The target is a polyketide cyclase / dehydrase and lipid transport protein from Actinomycetes, or possibly one domain of it.

Target sequence: MPSAEKTVQIGRTPEVVFAFLARGENDARWRPNVLDVARVSGEGVGARYKQGLKGPGGSRIPADYEVTGFEPGRRLAFQATGSVVRTQGEYTLTPADGGGTRLTLKLAWQPSGLSRFLGPVVGKTFEEEIAALDALRDLLESEA

Starting minibinder sequence: YAEEVRREAERFIEAAERAAGSGKVSEDQRRAILSLRRMAQNILDAVDLENPEEVEELRQALLILMYPLEKVLQ

Co-folded model of the target and the binder:
């Protein structure tokens, strides 16, 4: 079962880091594969987003998701909806020395139906997504 | 609709085969291309073309596979 995990230390408070991540539209600012993203309903747990990822020939790959965990300053979780690749994700935040944040992103995928054959591609996508945490750190630290 | 999606899968597989056999790619690129081809073939072999939900899954899987193929071939 494909999964990936990465931890980064960000020189901003957990409250600031969480507030940034909790606005899913911000993902377009640091995730290179996001084509578009918008919240379409709800707040907190149950909030739904329409998201498109960059695809072949400039096409849009639907990657809509729903927030499944929302603990300000501590945890943000989400699950893909309406996609052949049903990804689950979780950010956890803990205070770090010096007033910063230790942020961990965990990604996992539940293979089902025909998607069970896509593991190698899903695994590479996960590596790209967790690698993007470095860009998130740089972005948030530059805004300080 | 199902027949159109099946043909798209076959075109993907043929394009991957042509690229892997072209001599224009590194051995690492060739292996990556053939892995993408195998994934597409496995999905095509497993799909129930009379099931509209599975046909849509095949179509979406092809989009997912085409992006890395384009990147390898750039």
């Amino acid at each position: 079962m494909p999964s990936a995990e990465k931890t980064v230390q960000i020189g901003r408070t957990p409250e600031v880091v969480f507030a940034f991540l909790a606005r899913g539209e911000n993902d377009a600012r640091w995730r290179p594969n996001v084509l578009d993203v918008a919240r379409v309903s709800g707040e907190g747990v149950g909030a739904r987003y329409k998201q498109g990822l960059k695809g072949p020939g400039g096409s849009r790959i639907p990657a809509d998701y729903e927030v499944t965990g929302f603990e300000p300053g501590r945890r943000l979780a989400f699950q893909a909806t309406g996609s052949v690749v049903r990804t689950q994700g979780e950010y956890t935040l803990t205070p770090a020395d010096g007033g910063g944040t230790r942020l961990t992103l965990k990604l996992a995928w539940q293979p089902s139906g025909l998607s069970r054959f896509l593991g190698p591609v899903v695994g590479k996508t996960f590596e790209e997504e967790i690698a993007a945490l470095d860009a998130l750190r740089d972005l948030l630290e530059s805004e300080a | 609709y199902a027949e159109e999606v099946r043909r798209e899968a076959e075109r993907f597989i043929e394009a991957a085969e042509r690229a892997a056999g072209s001599g224009k790619v590194s051995e690492d690129q060739r292996r990556a291309i053939l892995s993408l081809r195998r994934m597409a073939q496995n999905i095509l072999d497993a799909v129930d073309l009379e099931n509209p939900e599975e046909v849509e899954e095949l179509r979406q899987a092809l989009l997912i596979l085409m992006y890395p193929l384009e990147k390898v071939l750039q």

Every structure and binding effect described here is a computed prediction, and none has been measured.

The first candidate, L36F, is predicted to grip the target about as firmly as the parent, the best design so far and at this point the starting sequence. L36, in the binder's second helix, only grazes the target's V121, while phenylalanine settles against it. The added nonpolar contact brings no clear benefit, so the parent stays.

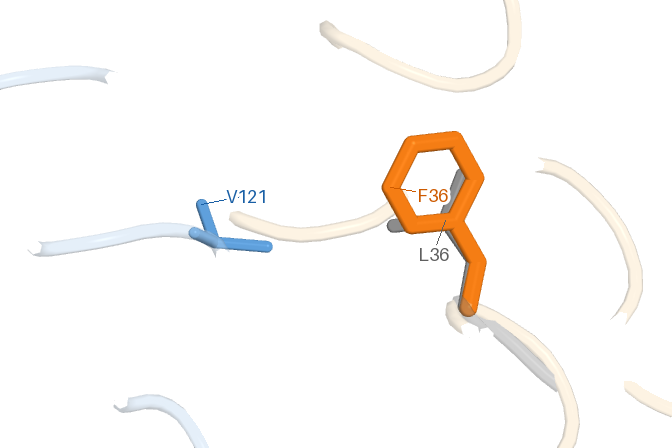
L36F beside the target's V121, with the old side chain in gray, the new one in orange and the target in blue. Here and below, any dashes link polar atoms that lie close in one sampled model; the discussion ignores those that don't recur across predictions.

What Y67M does to predicted binding is leave it much as it is. From the binder's third helix, tyrosine and methionine both lie against the target's G55 and P56, and the binder's K71 gains a salt bridge to the target's E128. A flexible nonpolar chain seems an adequate substitute for the ring, but the swap is not kept.

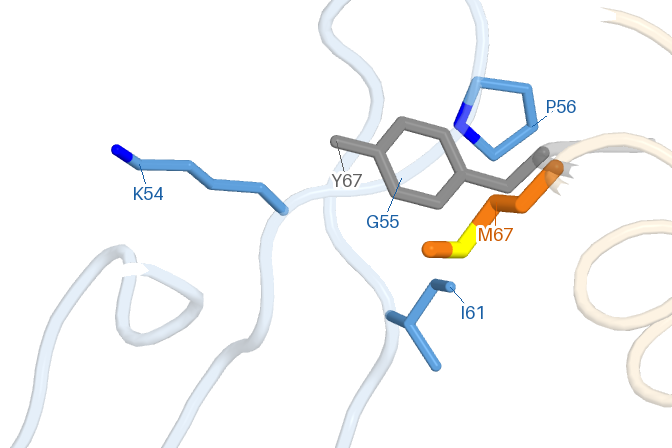
Y67M with the target's K54, G55, P56 and I61.

Predicted affinity is compromised by A46G. A46, in the second helix, rests its methyl group on the target's F117. Glycine removes that group and tends to destabilize helices, and either effect could matter. The candidate yields no reliable model of the complex, so the cause remains an inference.

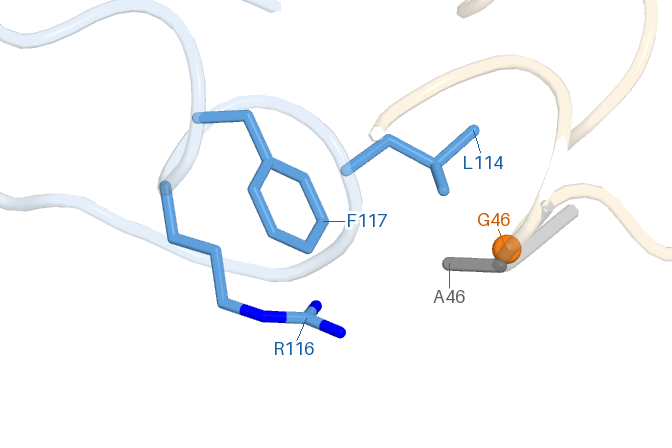
A46G with the target's L114, R116 and F117.

L58I gives a binder that is expected to hold the target less firmly than the parent. L58, in the third helix, just brushes the target's L114, and the isoleucine version cannot be placed on the target with confidence. So faint a contact hardly explains the loss. Isoleucine branches close to the backbone, which may disturb the binder's own helix or core.

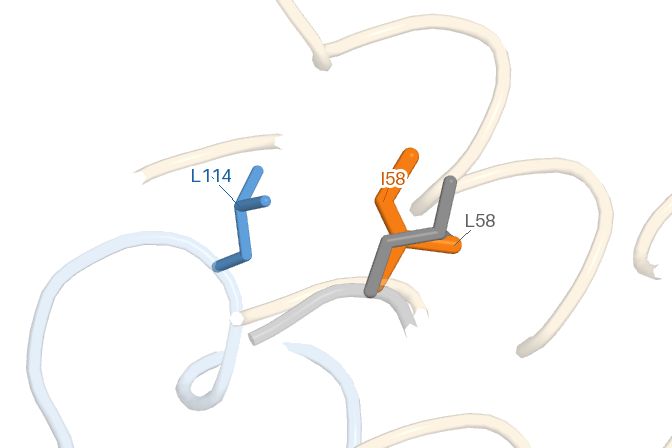
L58I near the target's L114.

A61S leaves modelled binding essentially unchanged. Alanine in the third helix sits against the target's L118, and serine does the same. The site appears to tolerate a small hydroxyl group without rewarding it, and the parent keeps its alanine.

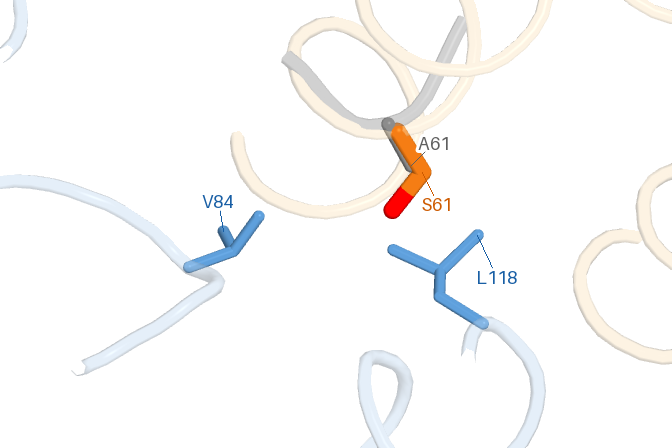
A61S with the target's V84 and L118.

With L65F, expected affinity falls. L65, one helical turn further along, also presses against the target's L118, but phenylalanine leaves the binding arrangement uncertain. Both residues are hydrophobic, so shape is the likelier problem: a broad, rigid ring may not fit where leucine does.

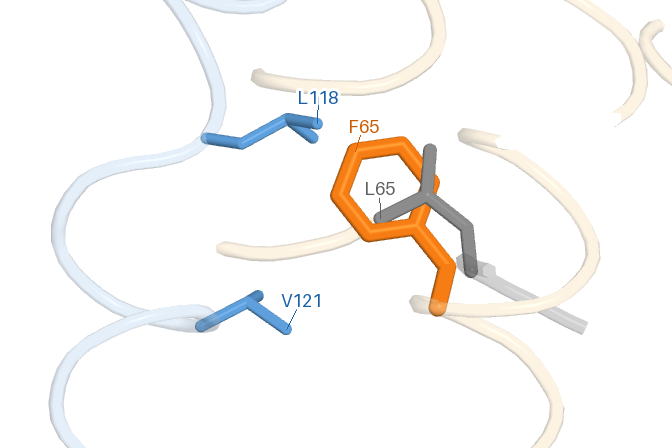
L65F with the target's L118 and V121.

The E57D candidate is predicted to grip just about as firmly as the parent. E57, in the third helix, touches the target's V84 and L114 and forms a hydrogen bond to the L114 backbone. The shorter aspartate keeps the negative charge but reaches only V84. Losing the hydrogen bond apparently costs little, and the parent is unchanged.

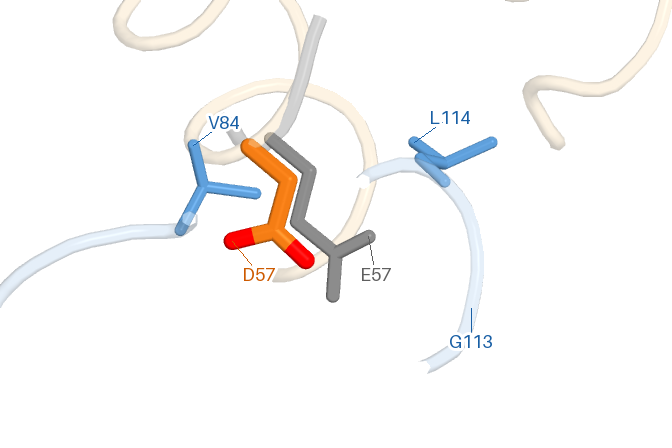
E57D with the target's V84, G113 and L114.

What P68H does to computed binding is strengthen it greatly. Proline and histidine both contact the target's V121, but the interface shifts elsewhere. The binder's L63 now meets the target's P56 and I61, while the binder's Q60 gains contact with the target's P62 and loses a hydrogen bond to the V84 backbone. Proline lacks the backbone NH that a helix needs, so replacing it may let the third helix sit better, and histidine also offers a polar ring. P68H is carried forward into the new parent.

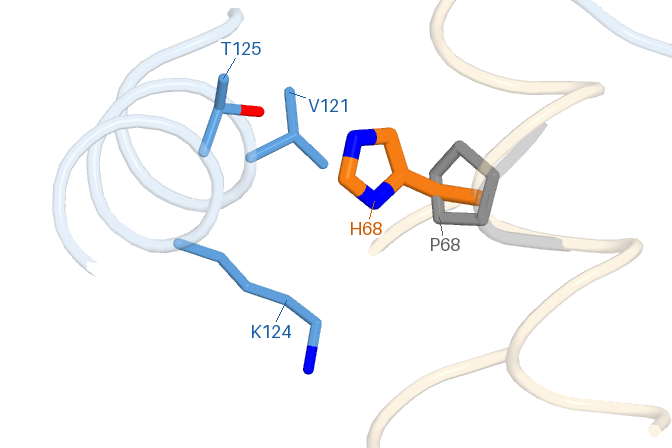
P68H with the target's V121, K124 and T125.

Predicted affinity declines with E54Y. E54, early in the third helix, scarcely reaches the target's L114, whereas tyrosine makes fuller contact with it. The contacts do not explain the decline, and they show that touching more of the target need not improve a design. The swap is dropped.

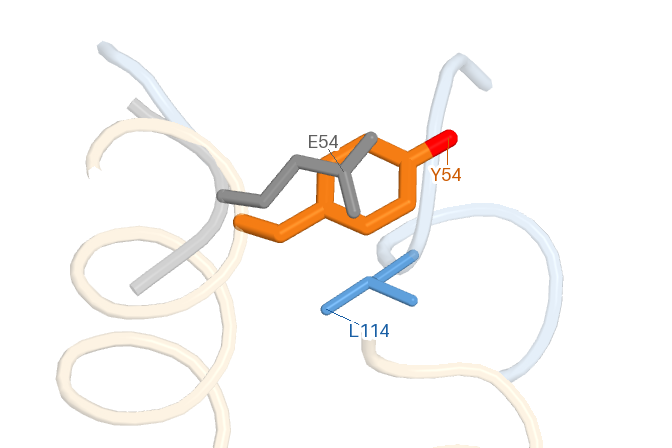
E54Y beside the target's L114.

M39Q yields a binder with a firmer predicted grip than the parent. Methionine in the second helix lies across the target's L118, P120 and V121. Glutamine preserves those contacts and adds a hydrogen bond to the V121 backbone, and the binder's L36 also closes in on V121. Even a hydrophobic patch can expose polar backbone atoms, and an amide of the right length probably takes advantage of that. This candidate becomes the parent.

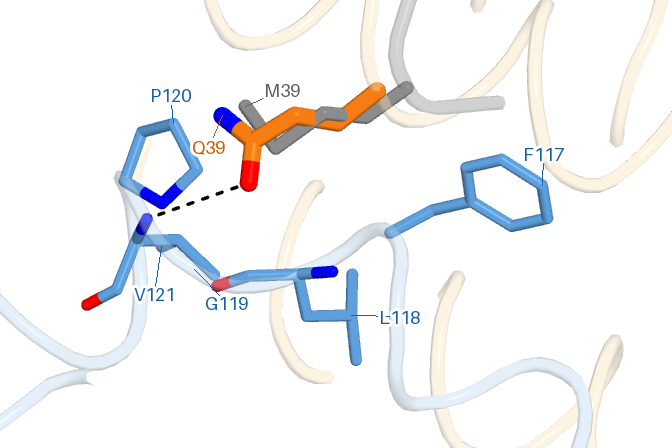
M39Q with the target's F117, L118, G119, P120 and V121.

L49F has no clear effect on modelled binding. The position lies in the loop between the binder's second and third helices, and neither leucine nor phenylalanine makes lasting contact with the target. With nothing for the larger ring to engage, the result is unsurprising, and leucine stays.

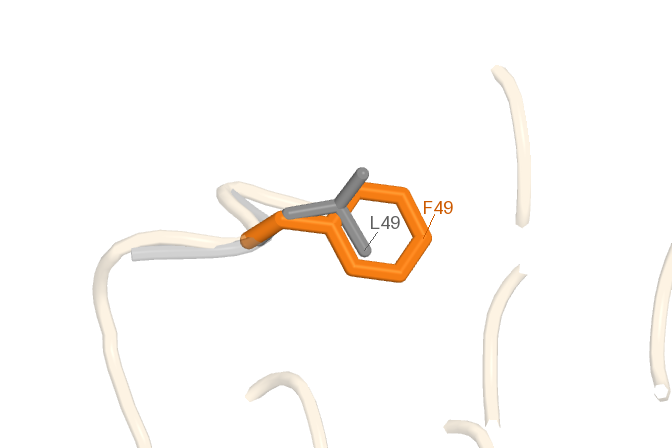
L49F, with no target residue close enough to be drawn.

Expected affinity drops sharply with H68L. In the current parent's model, H68 touches the target's V121 and forms a hydrogen bond to its T125. Leucine keeps the V121 contact but cannot make the bond, and the binder's I64 loses its own contact with V121. Leucine suits helices well, so the earlier gain probably involves more than removing proline. The position seems to need a polar side chain, and histidine is retained.

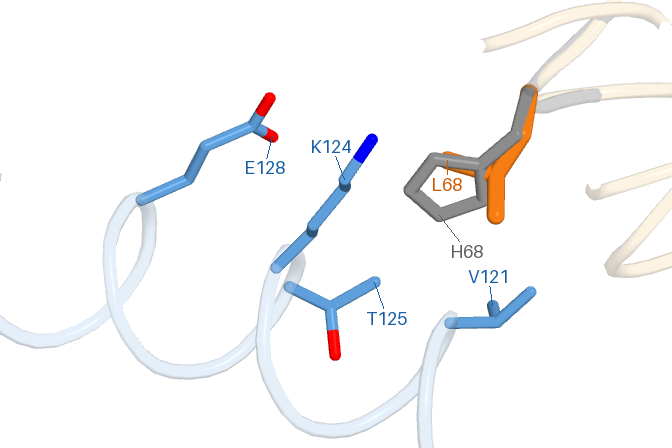
H68L with the target's V121, K124, T125 and E128.

The L63Y candidate should, by prediction, hold the target about as firmly as the parent. Leucine and tyrosine in the third helix both cover the target's P56 and I61. There seems to be room for a ring here, unlike at the binder's position 65, but it finds no new partner and is not adopted.

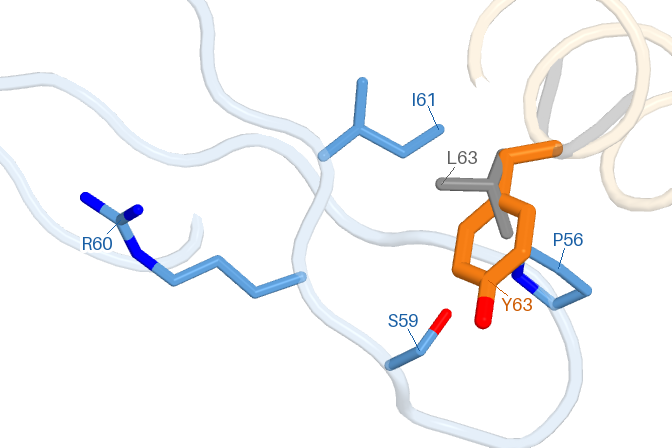
L63Y with the target's P56, S59, R60 and I61.

What E57Q does to predicted binding is strengthen it. Glutamine makes the same contacts as glutamate, touching the target's V84 and L114 and hydrogen bonding to the L114 backbone, so the contacts alone do not account for the gain. A plausible reason is that a neutral side chain gives up its surrounding water more easily than a charged one when it lies against nonpolar residues. E57Q joins the parent.

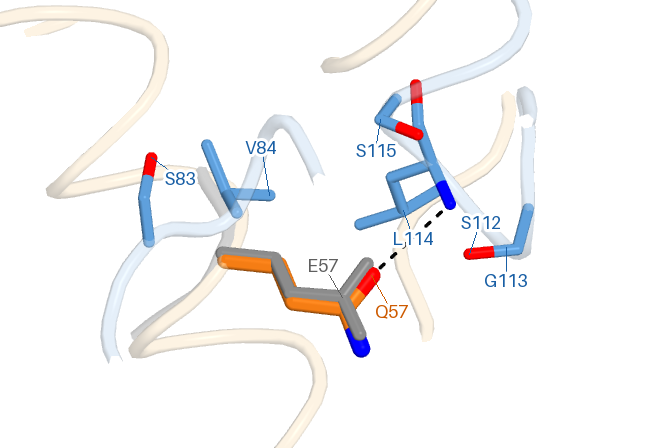
E57Q with the target's S83, V84, S112, G113, L114 and S115.

Computed affinity is largely unaltered by H68D. Histidine here contacts the target's V121 and K124 and bonds to T125. Aspartate keeps the first two contacts and trades the hydrogen bond for a salt bridge with K124, though it also comes near the like charge of the target's E128. Elsewhere, the binder's Q39 loses contact with the target's L118, and the binder's Y67 loses a hydrogen bond to the target's N33. Gains and losses may cancel, and the result fits a preference for polar residues at this position. The parent keeps histidine.

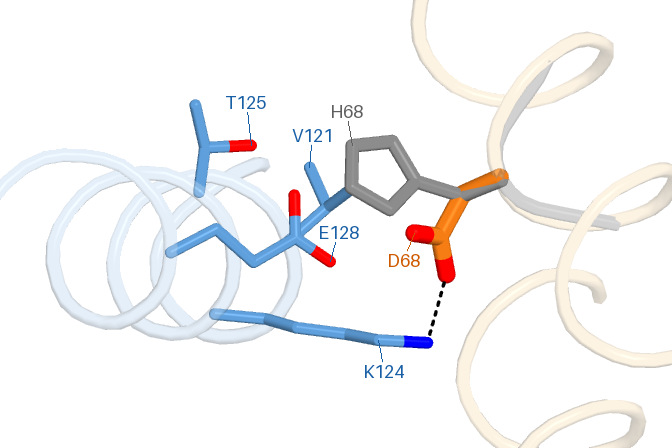
H68D with the target's V121, K124, T125 and E128.

E70Q produces a binder that is predicted to grip less firmly than the parent. Near the end of the third helix, glutamate and glutamine both rest on the target's P56 and hydrogen bond to the backbone of its G57. These matching contacts leave the loss unexplained, although a charged carboxylate may be the stronger hydrogen bond acceptor. The same chemical change helps at the binder's position 57, so its value depends on the surroundings. E70 stays.

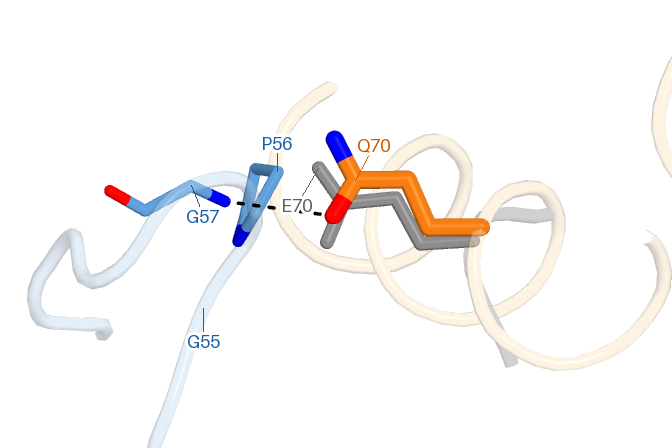
E70Q with the target's G55, P56 and G57.

E54Y, tried on the present parent, leaves predicted binding about where it is. Glutamate now sits properly against the target's L114, and tyrosine does likewise. The earlier penalty does not recur, which suggests that a swap's effect can depend on the rest of the binder. Tyrosine helps in neither setting and is left out.

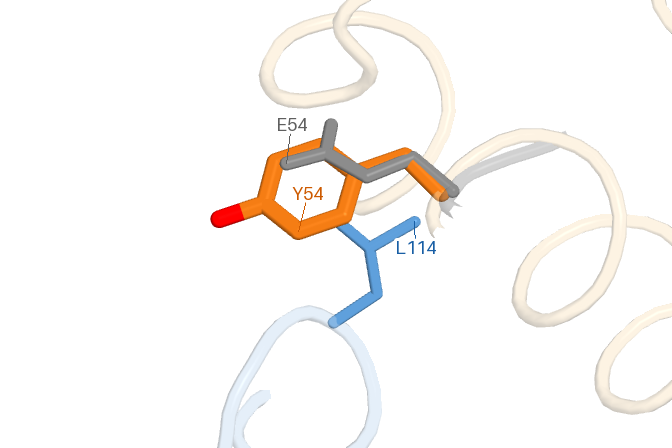
E54Y on the updated parent, beside the target's L114.

Expected affinity holds roughly steady with Q57V. Valine maintains contact with the target's V84 and L114 but gives up the hydrogen bond to the L114 backbone. Across this position, glutamate and aspartate perform alike, while glutamine and valine perform alike at a better level. That pattern suggests that being uncharged matters more than making the bond. The parent keeps glutamine.

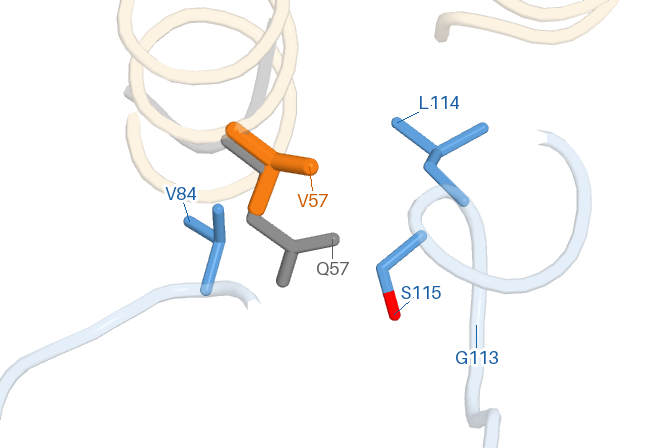
Q57V with the target's V84, G113, L114 and S115.

The best design overall carries M39Q+E57Q+P68H. It is predicted to bind far better than the starting design, and its interface is modelled with confidence.

Final sequence: YAEEVRREAERFIEAAERAAGSGKVSEDQRRAILSLRRQAQNILDAVDLENPEEVEQLRQALLILMYHLEKVLQ

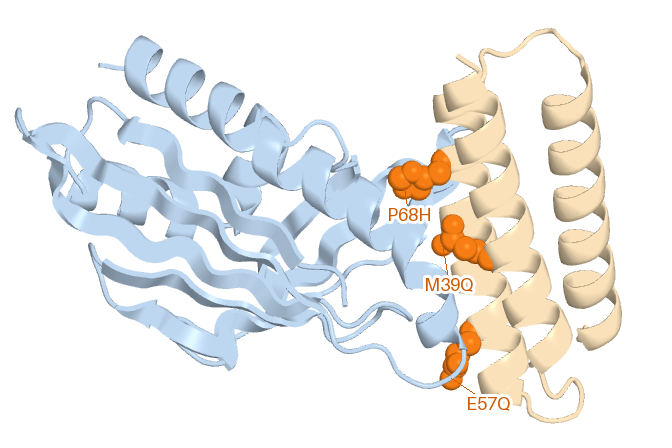
The final complex, with the target in pale blue, the binder in pale orange and the side chains that differ from the start as orange spheres.

The predictions favor a binder that covers the target's hydrophobic helical patch of L114, F117, L118 and V121 with well-fitting side chains. The binder's I43, A46, V47, A61, I64 and L65 supply much of that cover, with a small residue at 46 and 61 and leucine at 65. The binder's L63, M66 and Y67 meet a second patch around the target's P56, where a ring or an aliphatic chain seems acceptable at 63 and 67.

Around this nonpolar center, the models favor specific chemistry on the binder: glutamine at 39 to reach the target's V121 backbone, an uncharged residue at 57 beside the target's V84 and L114, and glutamate at 70 facing the target's G57 backbone. Position 68 shows the largest effects and does best with histidine or aspartate, which can engage the target's T125 or K124.

The choices the predictions disfavor are proline or leucine at 68, glycine at 46, isoleucine at 58, phenylalanine at 65 and glutamine at 70. Adding aromatic bulk at 36, 49, 54 or 63 brings no predicted gain.